A tryptophan on a strand, beside a helix studded with phenylalanines, marks the site we worked on. The target was a putative pterin-4-alpha-carbinolamine dehydratase from Ulvibacterium, or possibly one domain of it, and the binder was a 77-residue, three-helix minibinder. Every structure and binding effect here came from prediction, and none was measured.

The target: MEKLSERTITERLEKFERWQYKDGAIEANFTFKDFREAFSMMTHIAFECEAHNHHPDWTNVYNSLKIRLNTHDAGGVTEKDFQLAHSIEEIIL

The starting binder: MKKKFKGMTPEEFMEYAAKRLMKKSGNTEAKTINVSVEDFLKIIEEIAKDYGFDSPEEAKKYFLELFEELREEYRKR

The binder's first helix lay against target Phe35, Arg36 and Phe39, its second reached target Trp58, and its third ran past target His44 and Phe47. Throughout, the changed residues are the binder's, and the residues they touch are the target's.

We began with leucine in place of Phe67, which touched Ser40 and Thr43, and tryptophan in place of Arg71, which touched Met41 and hydrogen-bonded to the Ile91 backbone. So here was the deal: predicted binding stayed about the same, and we kept the starting design. Leucine held both contacts, while tryptophan lost the hydrogen bond but lay against Met41 and Ile92, perhaps an even trade.

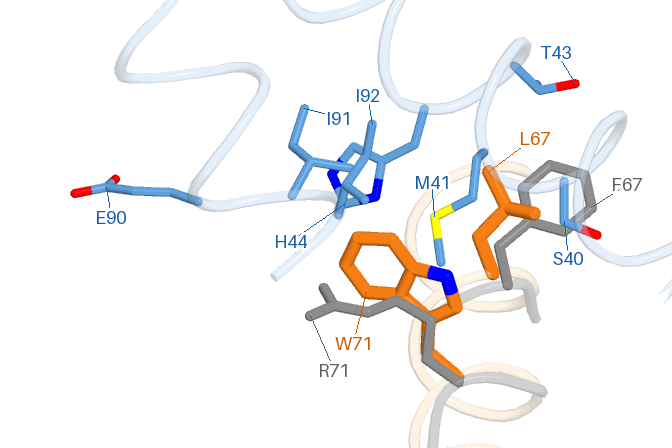
Leucine in place of Phe67 and tryptophan in place of Arg71 near target Ser40, Met41, Thr43 and Ile91, with old side chains gray, new ones orange and target residues blue. In every panel, a dashed line is a polar contact in that particular model; a bond that most other predictions lack is treated as absent in the text.

Next came leucine in place of Val37, nestled among Ala46, Cys49, His55, Pro56 and Trp58, and alanine in place of Phe40, which covered Phe39, Met42, Thr43, Ala46 and Trp58. One would expect this design to bind far more weakly. It could not be placed reliably on the target, possibly because one change crowded a pocket while the other hollowed out the interface.

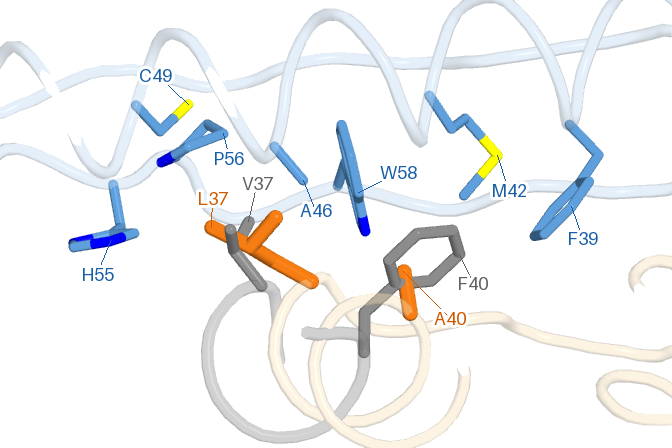
Leucine in place of Val37 and alanine in place of Phe40, with target Phe39, Met42, Cys49 and Trp58.

Then we tried threonine in place of Leu21, which touched Phe39, and lysine in place of Glu38, which touched His55. My guess, from the prediction, was stronger binding, and this became the best design so far. Both residues kept their partners, and binder Ile44 now reached Phe39. Lysine may suit the neighborhood of acidic target Glu50, though the contacts did not settle the cause.

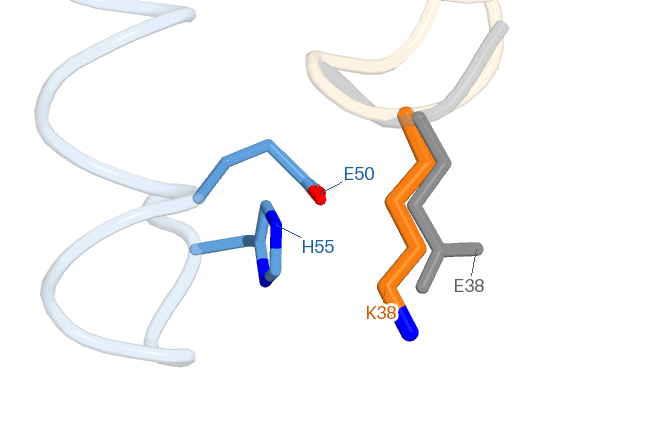
Lysine in place of Glu38, with target Glu50 and His55.

On that background we put glutamine in place of Glu11, salt-bridged to Arg36, and methionine in place of Phe40, on the hydrophobic patch by Trp58. The computed result was a loss in affinity. Glutamine still touched Arg36 without the charge pairing, and methionine missed Ala46. Either could have mattered.

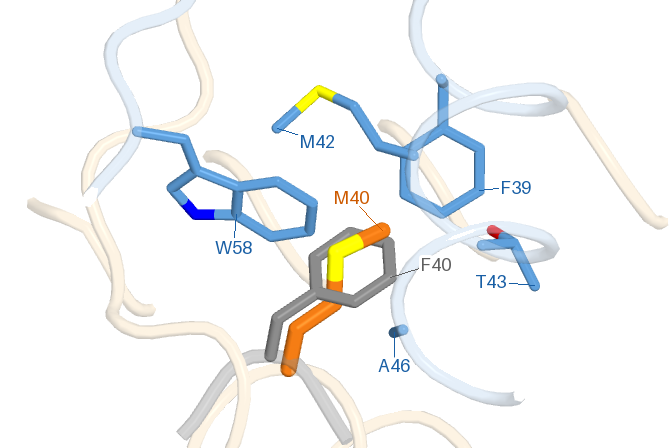
Methionine in place of Phe40, with target Phe39, Met42, Thr43, Ala46 and Trp58.

The next design had lysine in place of Ile44, which touched Phe39, and tyrosine in place of Arg71, by now only grazing Glu90, Ile91 and Leu93. The story here was much worse predicted binding. Tyrosine gained contacts with Met41, His44 and Ile91, but lysine left Phe39 for Thr43. I suspect a charge was costly in such greasy surroundings.

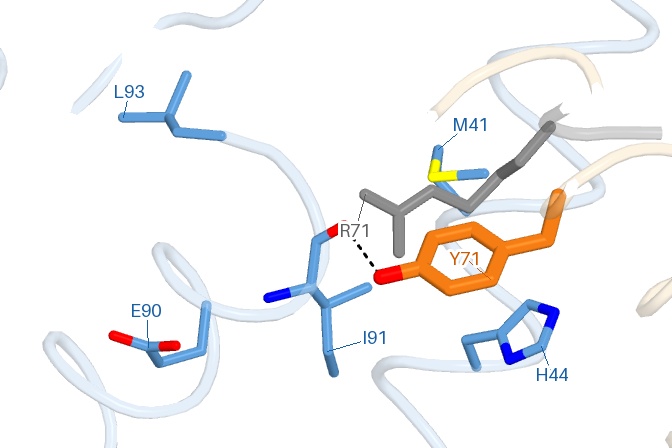
Tyrosine in place of Arg71, with target Met41, His44, Glu90, Ile91 and Leu93.

We tried tryptophan in place of Val37, in the pocket by Trp58, and alanine in place of Lys38, which touched His55. A far weaker grip than the best design so far was expected. Tryptophan hydrogen-bonded to His55 and reached Glu50 but lost Ala46, and alanine made no lasting contact. The large ring probably fitted the pocket poorly.

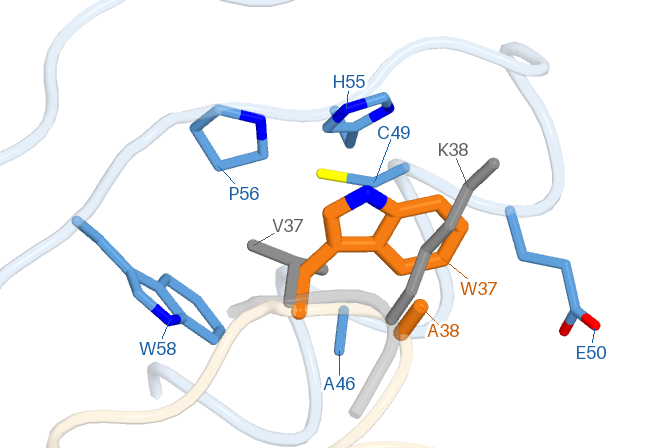
Tryptophan in place of Val37 and alanine in place of Lys38, with target Ala46, Glu50, His55 and Trp58.

Next was glutamate in place of Leu64, which lay on His44 and Phe47, with methionine in place of Arg71, loosely near the target's C-terminus. My guess from the model was weakened binding. Methionine found Met41, but glutamate let go of both partners, plausibly because a carboxylate is a poor cover for a phenyl ring.

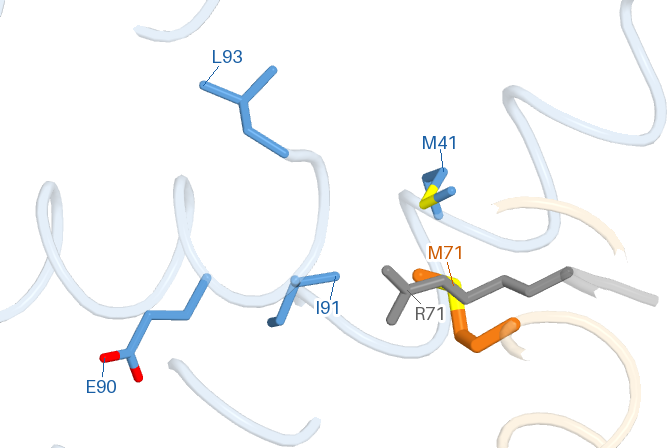
Methionine in place of Arg71, with target Met41, Glu90, Ile91 and Leu93.

We then put glutamate in place of Lys60, which touched Phe47, and leucine in place of Phe67, now against Ser40, Met41, His44 and Ile91. This brought essentially no change in predicted affinity and was not kept. Glutamate still touched Phe47, and leucine met Ser40, Thr43 and His44. Apparently neither the positive charge nor the ring was essential.

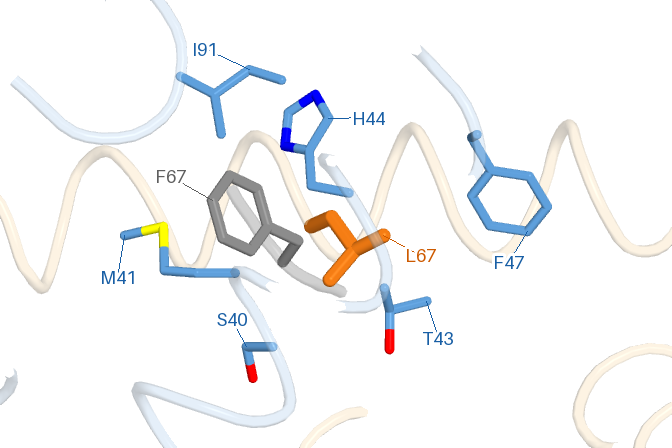
Leucine in place of Phe67, with target Ser40, Thr43, His44 and Phe47.

Another design had asparagine in place of Val37, in its pocket, and tyrosine in place of Phe67, beside Ser40 and His44. Here was the deal: it was modelled to bind worse. Tyrosine hydrogen-bonded to Thr43, while asparagine lost Ala46. A polar amide may have been a poor substitute for valine's methyl groups.

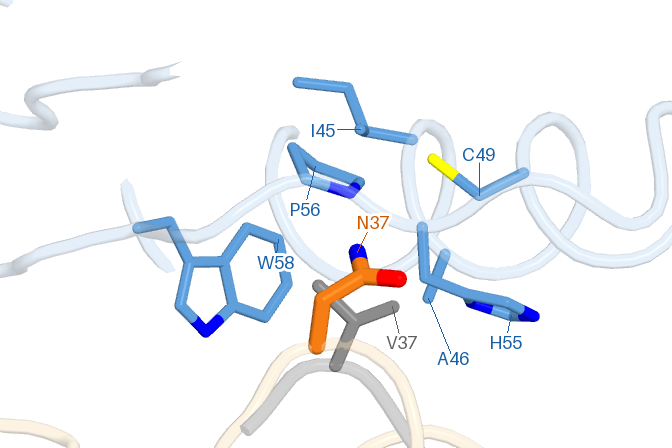
Asparagine in place of Val37, with target Ala46, Cys49, His55, Pro56 and Trp58.

Then came proline in place of Glu11, the partner of Arg36, and alanine in place of Phe40, between Phe39 and Trp58. One would expect much weaker binding. No trustworthy arrangement emerged, as with the earlier design carrying this alanine. That suggested position 40 needed bulk, although proline could also have disturbed the first helix.

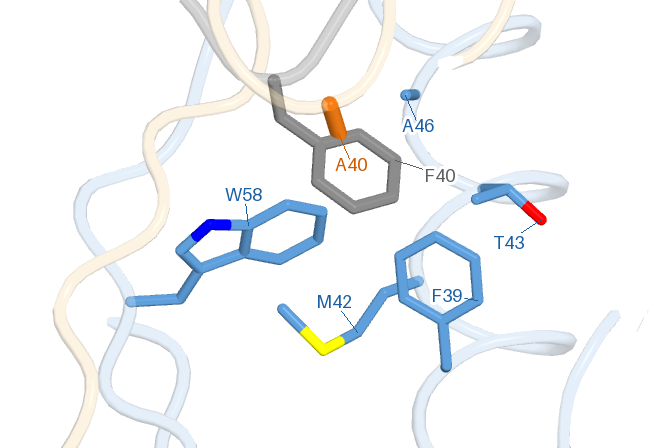
Alanine in place of Phe40, with target Phe39, Met42, Thr43, Ala46 and Trp58.

We tried serine in place of Met14, which spanned Arg36, Phe39 and Ser40, and leucine in place of Phe40, on the same hydrophobic patch. My guess, going by the computation, was that binding weakened. Serine kept just a hydrogen bond to Ser40, and leucine touched Phe39, Met42 and Trp58 but missed Thr43 and Ala46. Together, the smaller side chains probably covered too little.

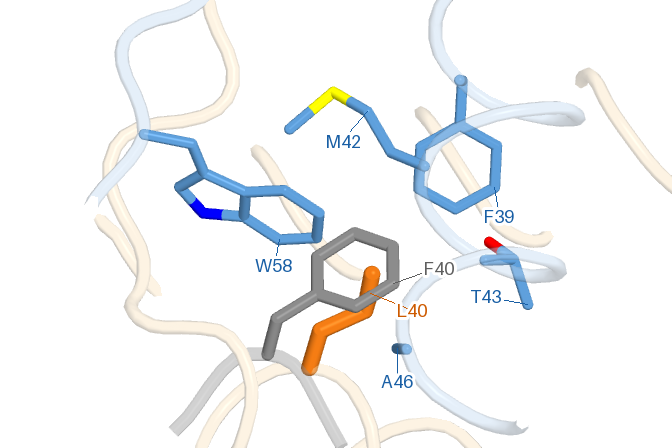
Leucine in place of Phe40, with target Phe39, Met42, Thr43, Ala46 and Trp58.

Next came tryptophan in place of Met14, over Arg36, Phe39 and Ser40, and glutamate in place of Phe67, against Ser40, Met41, His44 and Ile91. The result was a predicted gain in affinity, and both changes were carried forward. Tryptophan kept methionine's partners and added Thr43, glutamate hydrogen-bonded to His44, and binder Arg71 formed a salt bridge with Glu37. Broader packing and better polar pairing may both have helped.

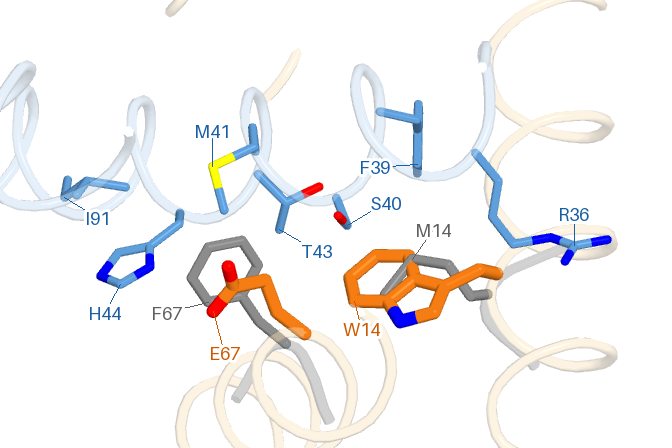
Tryptophan in place of Met14 and glutamate in place of Phe67, with target Arg36, Phe39, Ser40, Thr43 and His44.

From there we put glutamate in place of Lys31, which touched Phe35 and paired backbones with Tyr62, and leucine in place of Phe40, by Trp58. The word from the prediction was better binding, making this the best design so far. Glutamate kept lysine's contacts, and leucine again missed Thr43 and Ala46. However, binder Ile44 picked up Thr43, and binder Tyr74 hydrogen-bonded to Arg36. Perhaps leucine sufficed with a large residue at position 14, though its own contribution was unclear.

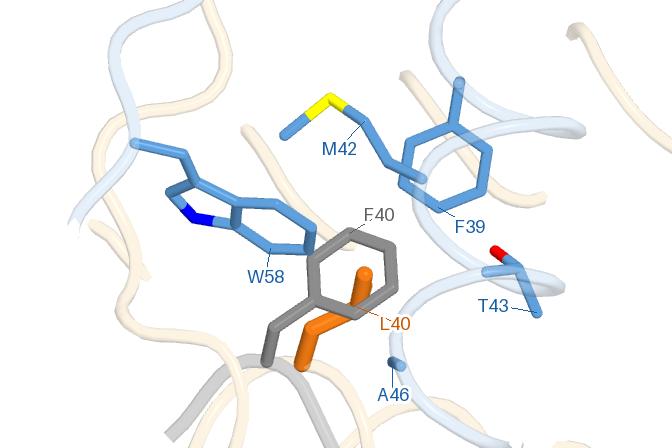
Leucine in place of Phe40, with target Phe39, Met42, Thr43, Ala46 and Trp58.

We next tried tyrosine in place of Thr21, which touched Phe39, and asparagine in place of Leu41, which lay across Ala46, Phe47 and Glu50. Compared with the best design so far, much looser binding was expected. Tyrosine added Phe35 and a hydrogen bond to Asn60, while asparagine hydrogen-bonded to Glu50 and the Ala46 backbone but lost Phe47. The new bonds seemingly could not repay lost hydrophobic packing or possible crowding.

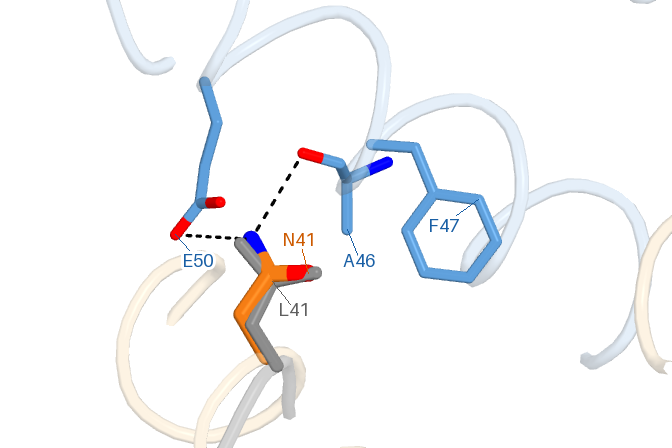
Asparagine in place of Leu41, with target Ala46, Phe47 and Glu50.

Then we had methionine in place of Trp14, which covered Phe39, Ser40 and Thr43, and lysine in place of Asp54, a loop residue without a steady partner. My guess from the model was greatly weakened binding. Methionine traded Thr43 for Arg36, lysine stayed unengaged, and binder Arg71 lost its salt bridge to Glu37. This fitted a role for the large ring, though the charge reversal might have acted indirectly.

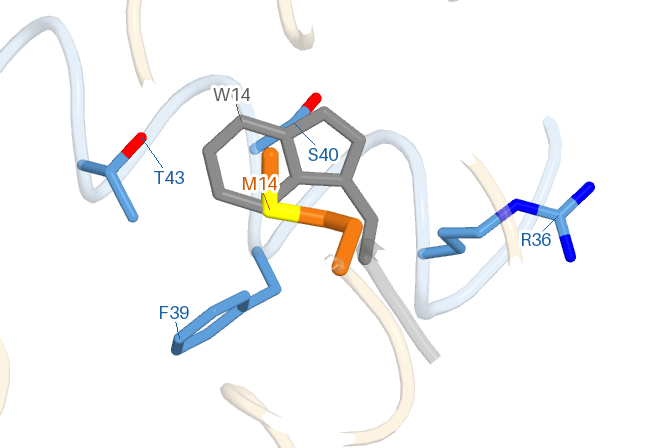
Methionine in place of Trp14, with target Arg36, Phe39, Ser40 and Thr43.

Another design carried arginine in place of Lys4, which had no lasting target contact, and valine in place of Ile33, which touched Phe35, Phe39, Met42 and Asn60. Computed affinity was about unchanged, and the best design so far stood. Arginine remained unengaged and valine kept all of isoleucine's partners, so the missing carbon seemed dispensable.

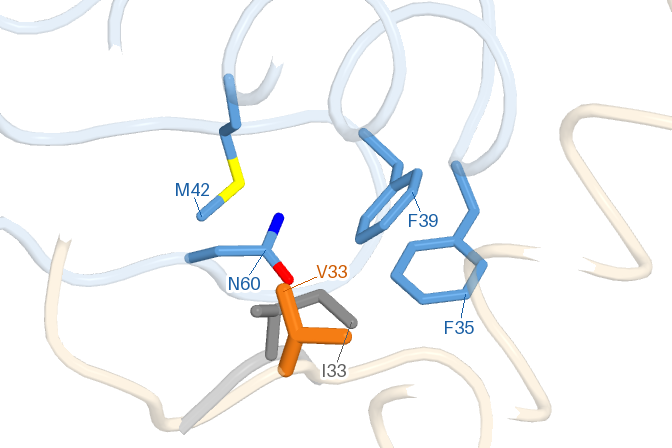
Valine in place of Ile33, with target Phe35, Phe39, Met42 and Asn60.

We tried alanine in place of Glu11, salt-bridged to Arg36, and valine in place of Lys60, on Phe47. So here was the deal: predicted binding was far worse. Both still touched their partners, but target Arg36 lost its salt bridges to binder positions 11 and 15. That was a plausible cause, although valine is also a poor helix former.

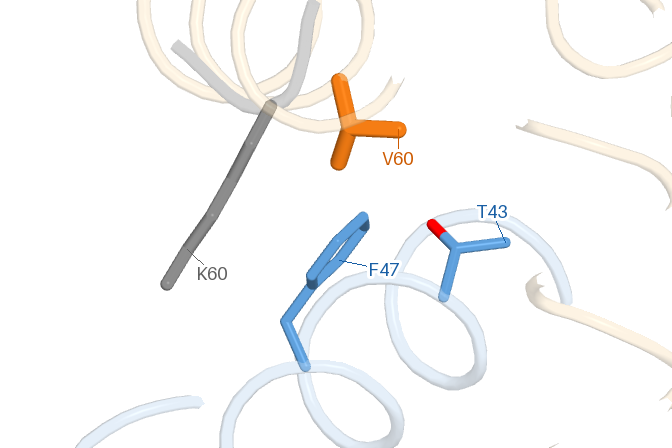
Valine in place of Lys60, with target Thr43 and Phe47.

Next was aspartate in place of Ala18, tucked against Phe35 and Phe39, with histidine in place of Arg71, which paired with Glu37, touched Met41 and hydrogen-bonded to the Ile91 and Ile92 backbones. One would expect far weaker binding. Aspartate sat against both rings, where burying a charge was probably expensive, and histidine kept Met41 and Ile92 but lost the salt bridge and the Ile91 bond.

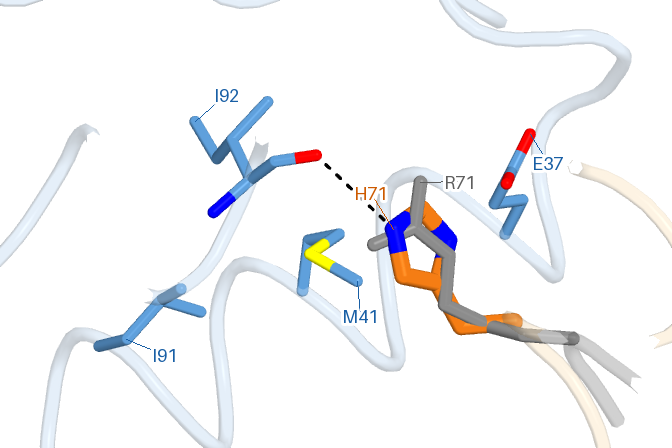
Histidine in place of Arg71, with target Glu37, Met41, Ile91 and Ile92.

We also put valine in place of Ser36, which just brushed Trp58, and phenylalanine in place of Leu64, on His44 and Phe47. My guess, following the prediction, was weaker binding. Both kept the same partners, so the contacts offered no explanation.

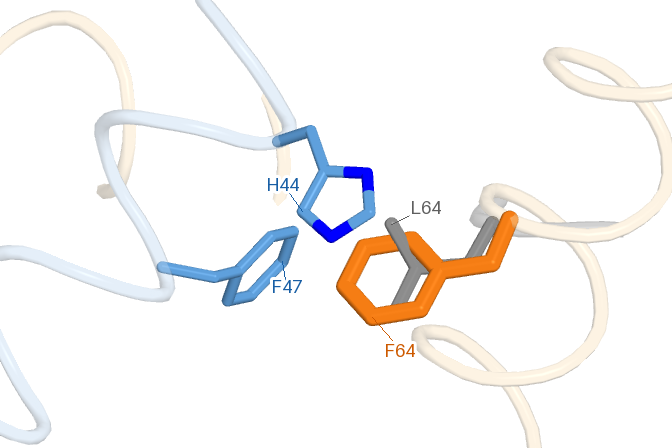
Phenylalanine in place of Leu64, with target His44 and Phe47.

The best design overall therefore carried Trp14, Thr21, Glu31, Lys38, Leu40 and Glu67. It had a confidently modelled interface and was predicted to bind far better than the start.

Its sequence: MKKKFKGMTPEEFWEYAAKRTMKKSGNTEAETINVSVKDLLKIIEEIAKDYGFDSPEEAKKYFLELEEELREEYRKR

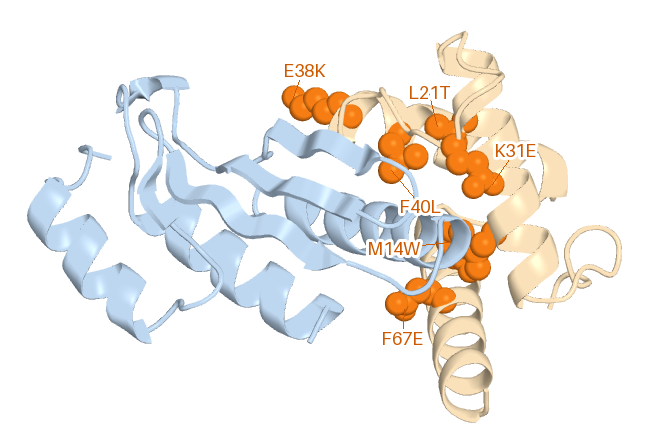
The whole final complex, with the target pale blue, the binder pale orange and the side chains that differ from the start as orange spheres.

So what did this target want? Since changes came in pairs, these lessons are inferences. The predictions favored hydrophobic cover for target Phe35, Phe39, Met42, Phe47 and Trp58. On the binder, that meant tryptophan at 14, alanine at 18, isoleucine or valine at 33, compact valine at 37, leucine or phenylalanine at 40, and aliphatic residues at 41, 44 and 64. Around that core they favored acidic binder residues at 11 and 15 facing target Arg36, glutamate at 67 facing target His44, and arginine at 71 facing target Glu37, with the binder's loop making backbone hydrogen bonds to the target's Trp58 to Tyr62 stretch. They disfavored shrinking binder positions 14 or 40 to tiny side chains, enlarging 37, leaving target Arg36 unpaired, and putting charged or polar groups into the hydrophobic core, even where those made new hydrogen bonds.